# Editing an antibody Fv against a Halodesulfovibrio HTH cro/C1-type domain-containing protein

Target, an HTH cro/C1-type domain-containing protein from Halodesulfovibrio: MATIAGRNRKPWAIREYLHGQGHTMASVAKEIGVSAVQVRKTIVGDDDSQRVLAALIELGCPRKVLSLPDSMKMKQAV

Starting Fv, numbered sequentially along each chain: VH: QVQLKESGPGLVAPSQSLSITCTVSGLSLSSSSSNWVRQPPGKGLEWLGMIGLDGETTYNSTLKSRLSISKDNSKSQIFLKMNSLQTIDDARYYCVRGGKGGHRFAYWGQGTLVTVSA VL: QAVVTQESALTTSPGETVTLTCRSSTGAITFLTSANWVQEKPDHLFTGLIGAFGKRVPGVPARFSGSLIGDKAALTITGAQTEDEAIYFCALTRNLIAVFGGGTKLTVL

This is the structural model for those sequences.
């Protein structure tokens, strides 16, 4: 079941980005200490794991394809 | 061989704008983010902002109102524009690219010195 | 408003293991935080060392490693060499915003 934010996530674009950077869902899962299933569910929009999404942001994945949940959106200058 | 070359004006009059161009050559890797960093004389590093491979920008919050970062992928060029320069903006300005594996600051240019003088 | 704090200076000897630390004034390092390490040598020669998840930039010697320990990021040099004498900066990043620490001058005697 897709989350509200996950409905607009673009899994194809995310996977293509990871491949171009030399990563797989399994390698990301290993780096951040979660299951590959959790990485896949987040990428396809069935979950909004902050750990997975933060890792994708830090790997440089374009934010427009991630469709971040409100809890992760950056506020204007503090 | 990855090379980053900053080209800037050297001297800028107070209250004028700064434009610096970073030309990237020798890079055969997939696109990665680009950052601008400056180092005032005798001081540490200050991150100015970045541009992602899709053109989305993120800026140092204290400088955001004066900064614009852009790029031209076809020319392999990254641009920094900063408005309303004052002497506190004296620094060596660096173009910095990320690398694979998530390093934001992997490859650095030699920097270009900018002095604000009357 | 974050201030990133590093030791101002450390001294080590060839062959010794030394650890440099980096912390944020606004709180503990979280899973949303990444640490990047950069080396500065004369004259303004900057090179990246360690990126997200403690990964070395290609070509960086294996004696350099990065970790997150409690509320700090750490750079460890296992078996320091004389050419490691340099200034080391950390940058803490979150949501793409980066803040550099003040730098640690490492002396190898």
């Amino acid at each position: 079941m897709a989350t509200i934010a996950g409905r607009n996530r673009k899994p194809w674009a995310i996977r293509e980005y990871l491949h171009g950077q030399g990563h797989t869902m399994a390698s990301v899962a290993k780096e951040i200490g979660v299951s590959a299933v959790q990485v896949r569910k987040t990428i396809v929009g069935d979950d909004d794991s902050q750990r997975v999404l933060a890792a994708l942001i830090e790997l440089g994945c374009p934010r427009k394809v991630l469709s971040l949940p409100d809890s992760m959106k950056m506020k204007q200058a503090v | 061989q990855v090379q980053l070359k900053e080209s800037g004006p050297g001297l800028v009059a107070p209250s004028q704008s700064l434009s610096i161009t970073c030309t990237v050559s020798g890079l055969s890797l997939s696109s990665s983010s680009s950052n601008w960093v400056r180092q005032p004389p005798g001081k540490g590093l200050e991150w100015l902002g970045m541009i992602g491979l899709d053109g989305e920008t993120t800026y140092n919050s204290t400088l955001k109102s004066r900064l614009s970062i852009s790029k031209d992928n076809s020319k392999s060029q990254i641009f920094l524009k900063m408005n309303s320069l004052q002497t506190i903006d004296d620094a060596r300005y660096y173009c910095v690219r990320g690398g694979k594996g998530g390093h934001r600051f992997a490859y650095w240019g030699q920097g270009t010195l900018v002095t604000v003088s009357a | 408003q974050a201030v990133v704090t590093q030791e101002s200076a450390l001294t080590t000897s060839p062959g010794e293991t030394v650890t440099l630390t980096c912390r944020s004034s606004t709180g503990a390092i979280t899973f949303l935080t990444s640490a990047n390490w950069v080396q500065e040598k004369p004259d303004h020669l900057f090179t990246g060392l360690i990126g997200a998840f403690g990964k070395r930039v290609p070509g960086v010697p294996a004696r350099f490693s990065g970790s997150l320990i409690g509320d700090k990021a750490a750079l460890t040099i296992t078996g320091a060499q004389t050419e490691d004498e340099a200034i080391y900066f950390c940058a803490l990043t979150r949501n793409l915003i980066a803040v550099f620490g003040g730098g640690t001058k490492l002396t190898v005697l």

Nothing here was tested at the bench: all structures and effects on binding are a model's predictions.

## VH E56D

VH E56D ranks level with the parent, which for now is the starting design. In CDR-H2, E56 lies against target R63, whereas the shorter D56 forms a salt bridge with neighboring target K64. Trading one basic partner for another seems to bring no net benefit, so E56 stays.

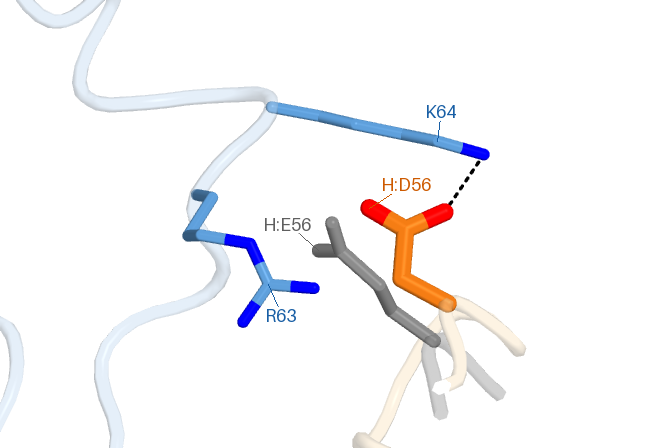
VH E56D near target R63 and K64, with the old side chain gray, the new one orange and the target's residues blue. These views use one predicted model apiece and draw its polar contacts as dashes; the text counts only contacts that most of the models share.

## VL L32R

With VL L32R, the ranking is essentially unchanged. L32, in CDR-L1, only grazes target Q50 and A54. Arginine donates a hydrogen bond to Q50, but the salt bridge between VL K55 and target E31 disappears. The gain and loss may cancel, and the edit is dropped.

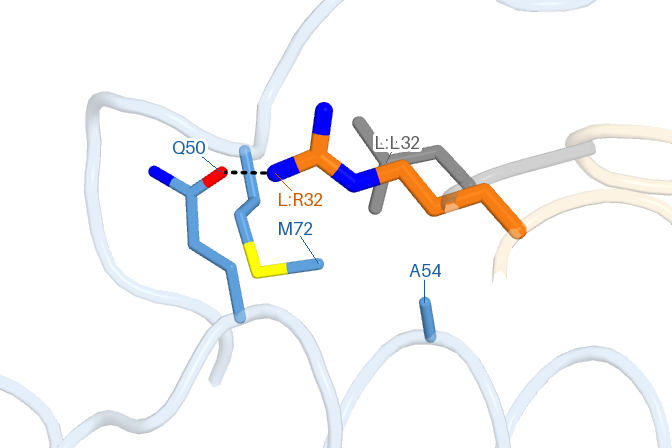
VL L32R with target Q50, A54 and M72.

## VH S31R

VH S31R also ties with the parent. The CDR-H1 serine hydrogen-bonds through its backbone to target Q21, which the arginine merely brushes. Elsewhere, VH T58 picks up a hydrogen bond to target R63. The long side chain finds no firm partner of its own and is not kept.

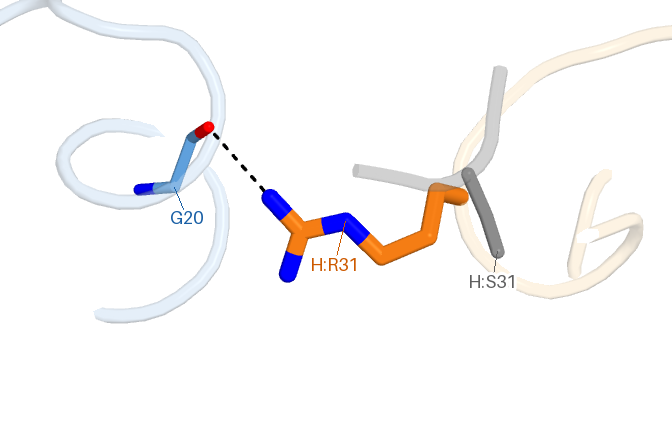
VH S31R beside target G20.

## VH E56Y+G101H+G102Y

The variant VH E56Y+G101H+G102Y ranks lower and is discarded. In the parent, E56 rests on target R63, while in CDR-H3 G101 skims target H23 and L59, and G102 skims E58 and L59. The variant cannot be placed reliably on the target, so its contacts are unknown. Rings replacing glycines could crowd the interface or restrict the loop, but no single edit can be blamed.

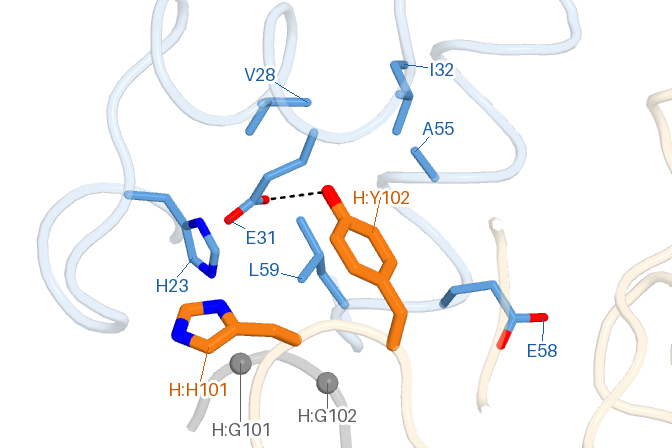
VH G101H+G102Y with target H23, V28, E31, I32, A55, E58 and L59.

## VL F31W

VL F31W leaves the ranking about where it was. F31, in CDR-L1, lies against target Q50 and R51, and tryptophan retains only R51. Either ring can cover the long arginine side chain, so the extra bulk apparently adds little. The parent keeps F31.

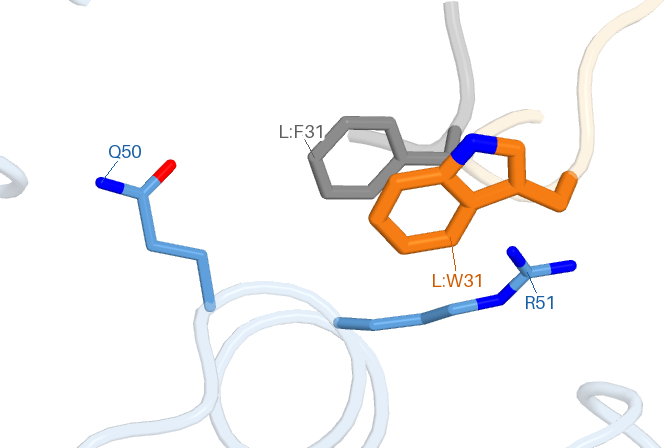
VL F31W with target Q50 and R51.

## VL F53G

VL F53G ranks below the parent. From CDR-L2, F53 nestles against target E31, I32, A55 and L59, a largely nonpolar patch formed by helices. Glycine has no side chain to cover it, and the predicted docking becomes uncertain. This suggests that the phenyl ring is an anchor, and it stays.

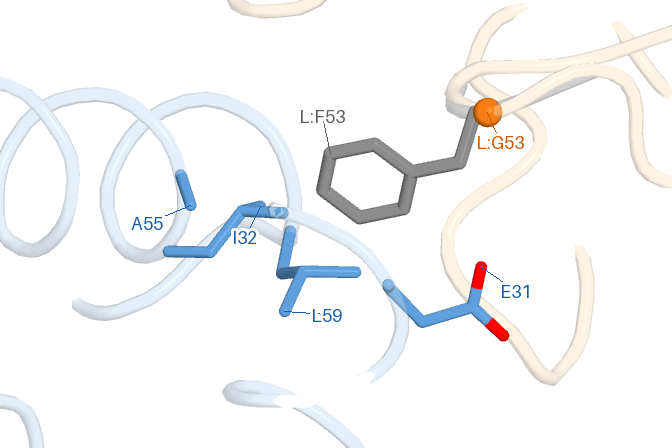
VL F53G laid onto the parent's pose, with target E31, I32, A55 and L59.

## VH K100N + VL F31D+L32N

Together, VH K100N + VL F31D+L32N rank lower. In the parent, CDR-H3 residue K100 makes glancing contact with target G20 and Q21, F31 covers Q50 and R51, and L32 lies lightly by Q50 and A54. No dependable arrangement emerges for the variant. Replacing nonpolar CDR-L1 side chains with small polar ones may remove useful packing, though K100N could also contribute. All are dropped.

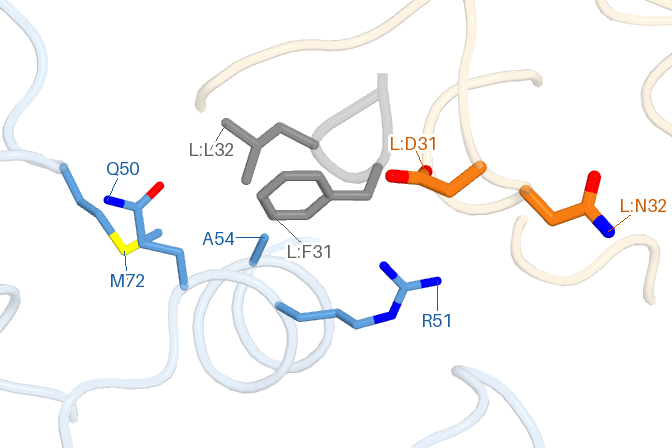
VL F31D+L32N laid onto the parent's pose, with target Q50, R51, A54 and M72.

## VH E56H

VH E56H ranks no higher or lower to speak of. Histidine leans on target R63 as glutamate does, and VH D54 gains a hydrogen bond to the R63 backbone. With both aspartate and histidine tolerated, position 56 seems not to need a negative charge. The parent is unchanged.

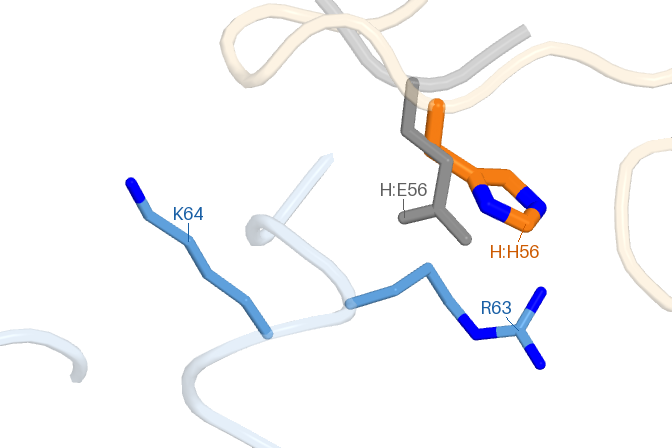
VH E56H with target R63 and K64.

## VL L32V

The ranking holds steady with VL L32V. Valine settles against target A54, which leucine hardly reaches, but VL F53 loses its contact with target A55. A small nonpolar gain is plausibly offset along the same helix, and L32 remains.

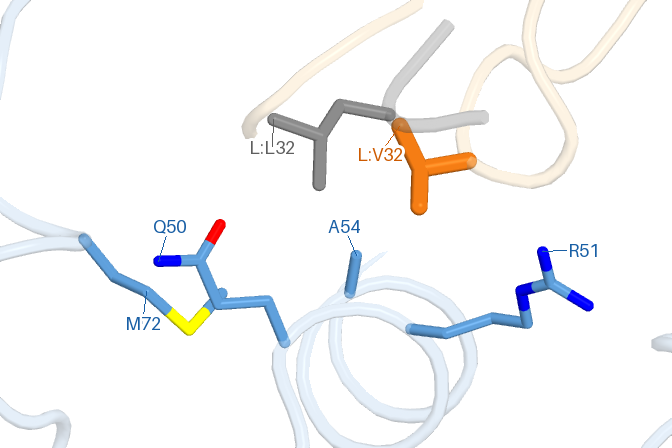
VL L32V with target Q50, R51, A54 and M72.

## VH S31T+T58D

VH S31T+T58D ranks higher and becomes the parent. T58, in CDR-H2, has no lasting target contact, whereas D58 forms salt bridges with target R63 and K75. T31 gives up the serine's backbone hydrogen bond and only brushes target Y17 and Q21. Elsewhere, VL I97 meets target K75, and VH L53 leaves target Y17.

An acid facing basic side chains is the likeliest explanation, but neither edit is tested alone, so the credit belongs to the pair.

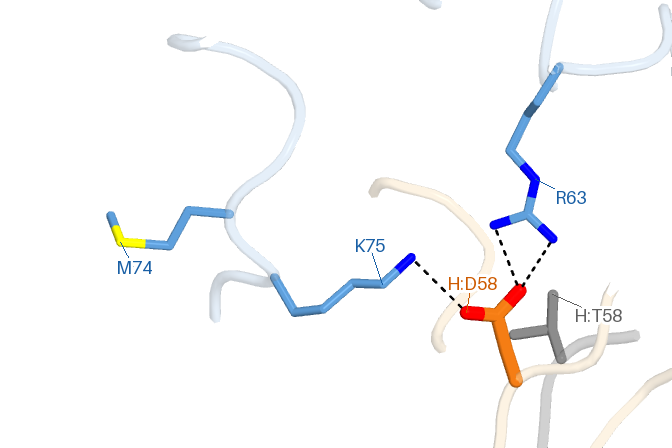
VH T58D with target R63, M74 and K75.

## VL L96F

VL L96F ranks above the new parent and is carried forward. In CDR-L3, leucine contacts target I57 and R63. Phenylalanine keeps both and extends to L68, in a target loop. Meanwhile, VH D54 gains hydrogen bonds to the backbone of target R63 and K64, and VH E56 settles against K64. The broader ring probably fills this partly nonpolar site better, and may help seat CDR-H2.

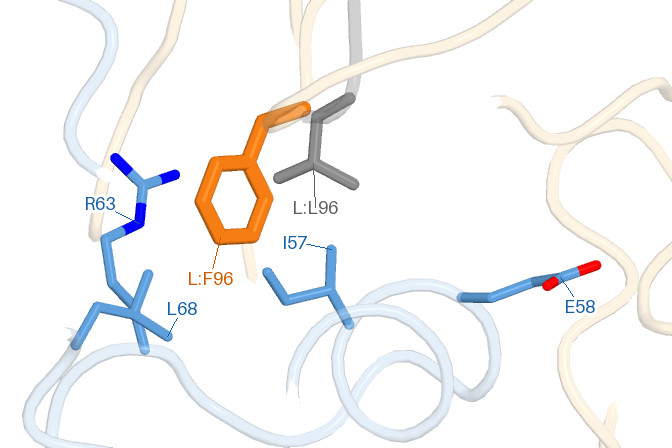
VL L96F with target I57, E58, R63 and L68.

## VH G101K

With VH G101K the design ranks higher again, making this the next parent. By now G101 has a backbone hydrogen bond to target Q21. Lysine preserves it and lays its side chain against Q21 too. VL N95 gains contact with target I57, while VL S34 loses its hydrogen bond and packing with target E58.

The benefit may come from lysine's flexible hydrocarbon stem, since no salt bridge appears. Position 101 can evidently accept a side chain, although histidine's effect in the earlier combination remains unresolved.

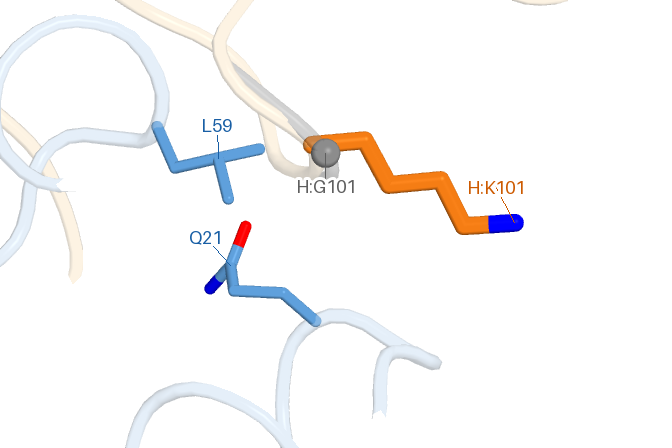
VH G101K with target Q21 and L59.

## VL F53I

VL F53I ranks far lower. The parent's F53 now sits among target H23, E31, I32 and L59, and with isoleucine the model no longer finds a trustworthy placement. Taken with F53G, this implies that hydrophobicity alone is insufficient: a branched side chain probably cannot match the ring's reach and flat face. F53 is retained.

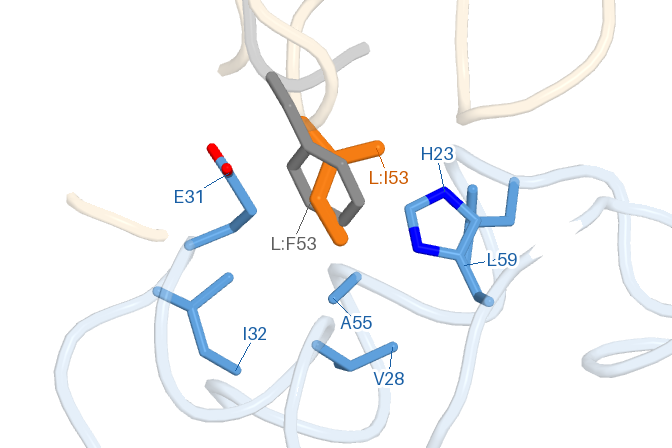
VL F53I with target H23, V28, E31, I32, A55 and L59.

## VL F96N

The ranking falls sharply with VL F96N. Where phenylalanine fits against target I57, R63 and L68, asparagine only skims I57, E58 and R63. VH D54 also loses its hydrogen bonds with target R63 and K64.

Some contacts are gained: VH T31 hydrogen-bonds through its backbone to target Q21, VH L53 returns to Y17, and VH E56 forms a salt bridge with R63. These do not compensate, which supports a need for nonpolar bulk at VL 96. F96 stays.

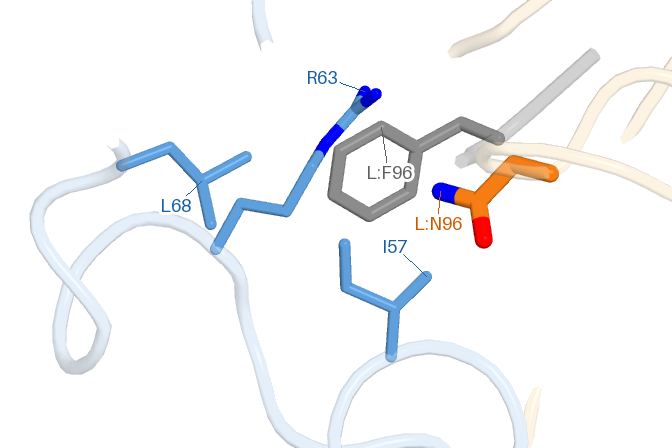
VL F96N with target I57, R63 and L68.

## VL K55R

VL K55R ranks lower than the parent. Both residues form a salt bridge from CDR-L2 to target E31. Arginine adds a hydrogen bond to target H23, while VL F53 loses its contact with that histidine. The larger charged group may disturb the ring's seating, though the contacts do not settle the cause. Lysine is kept.

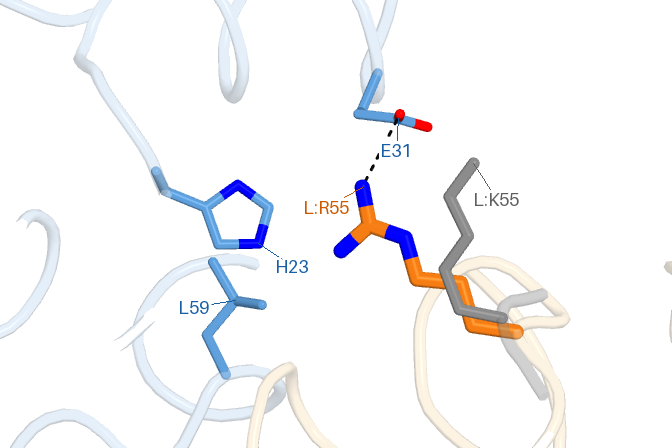
VL K55R with target H23, E31 and L59.

## VH G102A + VL L32V+N95R

The combination VH G102A + VL L32V+N95R ranks much lower and is set aside. A102 presses on target L59, which glycine only grazes. V32 brushes target Q50 and A54, where L32 now brushes E58. In CDR-L3, R95 keeps the asparagine's hydrogen bond to the target M72 backbone, but rests on M72 instead of I57.

VL S34 regains its hydrogen bond and packing with target E58. However, VH E56 loses a salt bridge to target K64, VH K101 loses its packing on Q21, and VL F31 leaves Q50. L32V alone is neutral in an earlier parent, so suspicion falls on the other edits without singling one out.

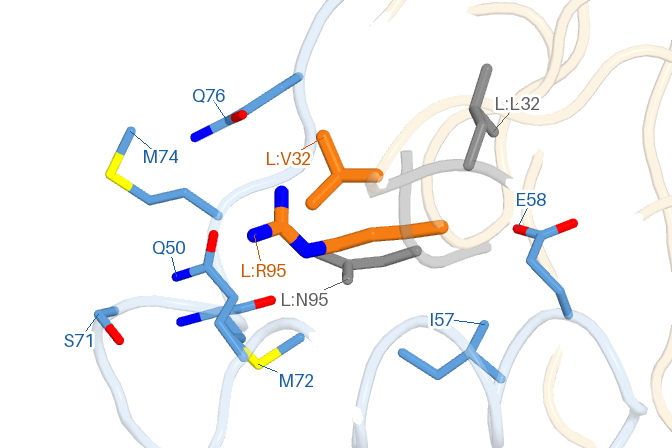
VL L32V+N95R with target Q50, I57, E58, S71, M72, M74 and Q76.

## VH G98A + VL F96W+I97V

VH G98A + VL F96W+I97V ranks higher, and all three edits are kept. W96 covers target I57, R63 and L68, as F96 does. V97 lightly meets target Q76 and V78, whereas I97 has no stable contact in this parent. Neither glycine nor alanine at VH 98, in CDR-H3, holds a steady contact.

Elsewhere, VL L32 settles on target Q50, VL S34 rests on target E58, and VL F53 gains a backbone hydrogen bond to E58. Lost are the VH E56 salt bridge to target K64 and the contacts of VL F53 with H23 and VL N95 with I57. The larger ring may fill its site better, or alanine may steady its loop, but the effects cannot be separated.

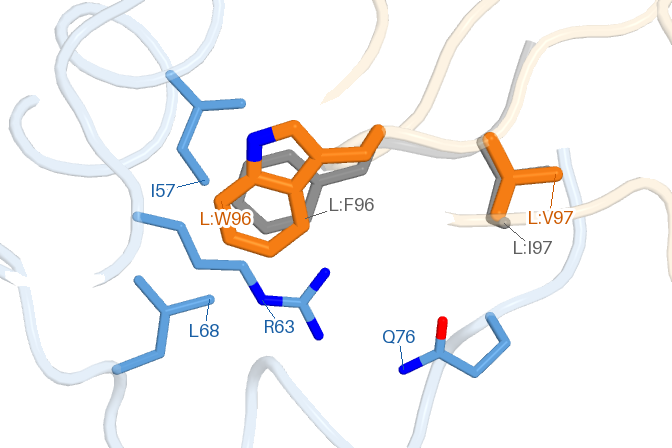
VL F96W+I97V with target I57, R63, L68 and Q76.

## The resulting design

This last variant is the best overall. It carries VH S31T+T58D+G98A+G101K and VL L96W+I97V, ranks far higher than the start, and has a confidently predicted interface.

Final Fv: VH: QVQLKESGPGLVAPSQSLSITCTVSGLSLSTSSSNWVRQPPGKGLEWLGMIGLDGETDYNSTLKSRLSISKDNSKSQIFLKMNSLQTIDDARYYCVRAGKKGHRFAYWGQGTLVTVSA VL: QAVVTQESALTTSPGETVTLTCRSSTGAITFLTSANWVQEKPDHLFTGLIGAFGKRVPGVPARFSGSLIGDKAALTITGAQTEDEAIYFCALTRNWVAVFGGGTKLTVL

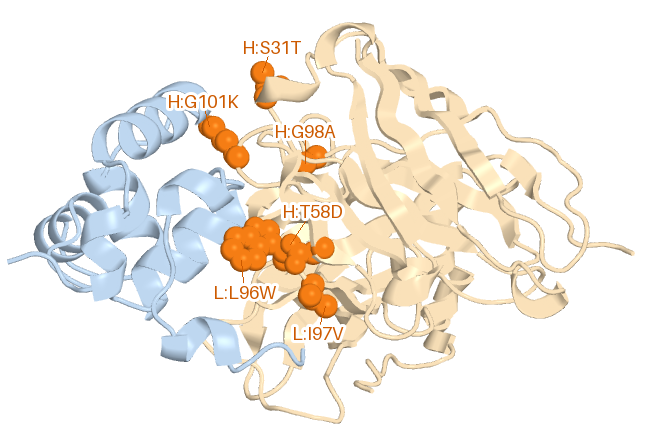
The whole final complex, with the target pale blue, the binder pale orange and side chains that differ from the start as orange spheres.

## What this target wants from a binder

Above all, the predictions favor two aromatic anchors. VL 53 suits phenylalanine, covering target E31, I32, A55, E58 and L59. VL 96 suits phenylalanine or tryptophan, against target I57, R63 and L68.

Around them, the favored design faces target R63 and K64 with an acidic CDR-H2, where VH D54 bonds to the backbone and VH D58 pairs with R63, though neither is tested alone. Lysine is preferred at VH 101, along target Q21, and at VL 55, opposite target E31. VH 31, VH 56, VL 32 and VL 31 tolerate the single edits tried, although at VL 31 that means only another aromatic.

The predictions argue against removing the ring at VL 53, making VL 96 small and polar, or exchanging VL K55 for arginine. Enlarging VH G102 and placing small polar residues at both VL 31 and 32 also warrant caution, though these appear only in combinations. An added hydrogen bond or salt bridge does not by itself promise tighter predicted binding, especially when an anchor's packing is lost along the way.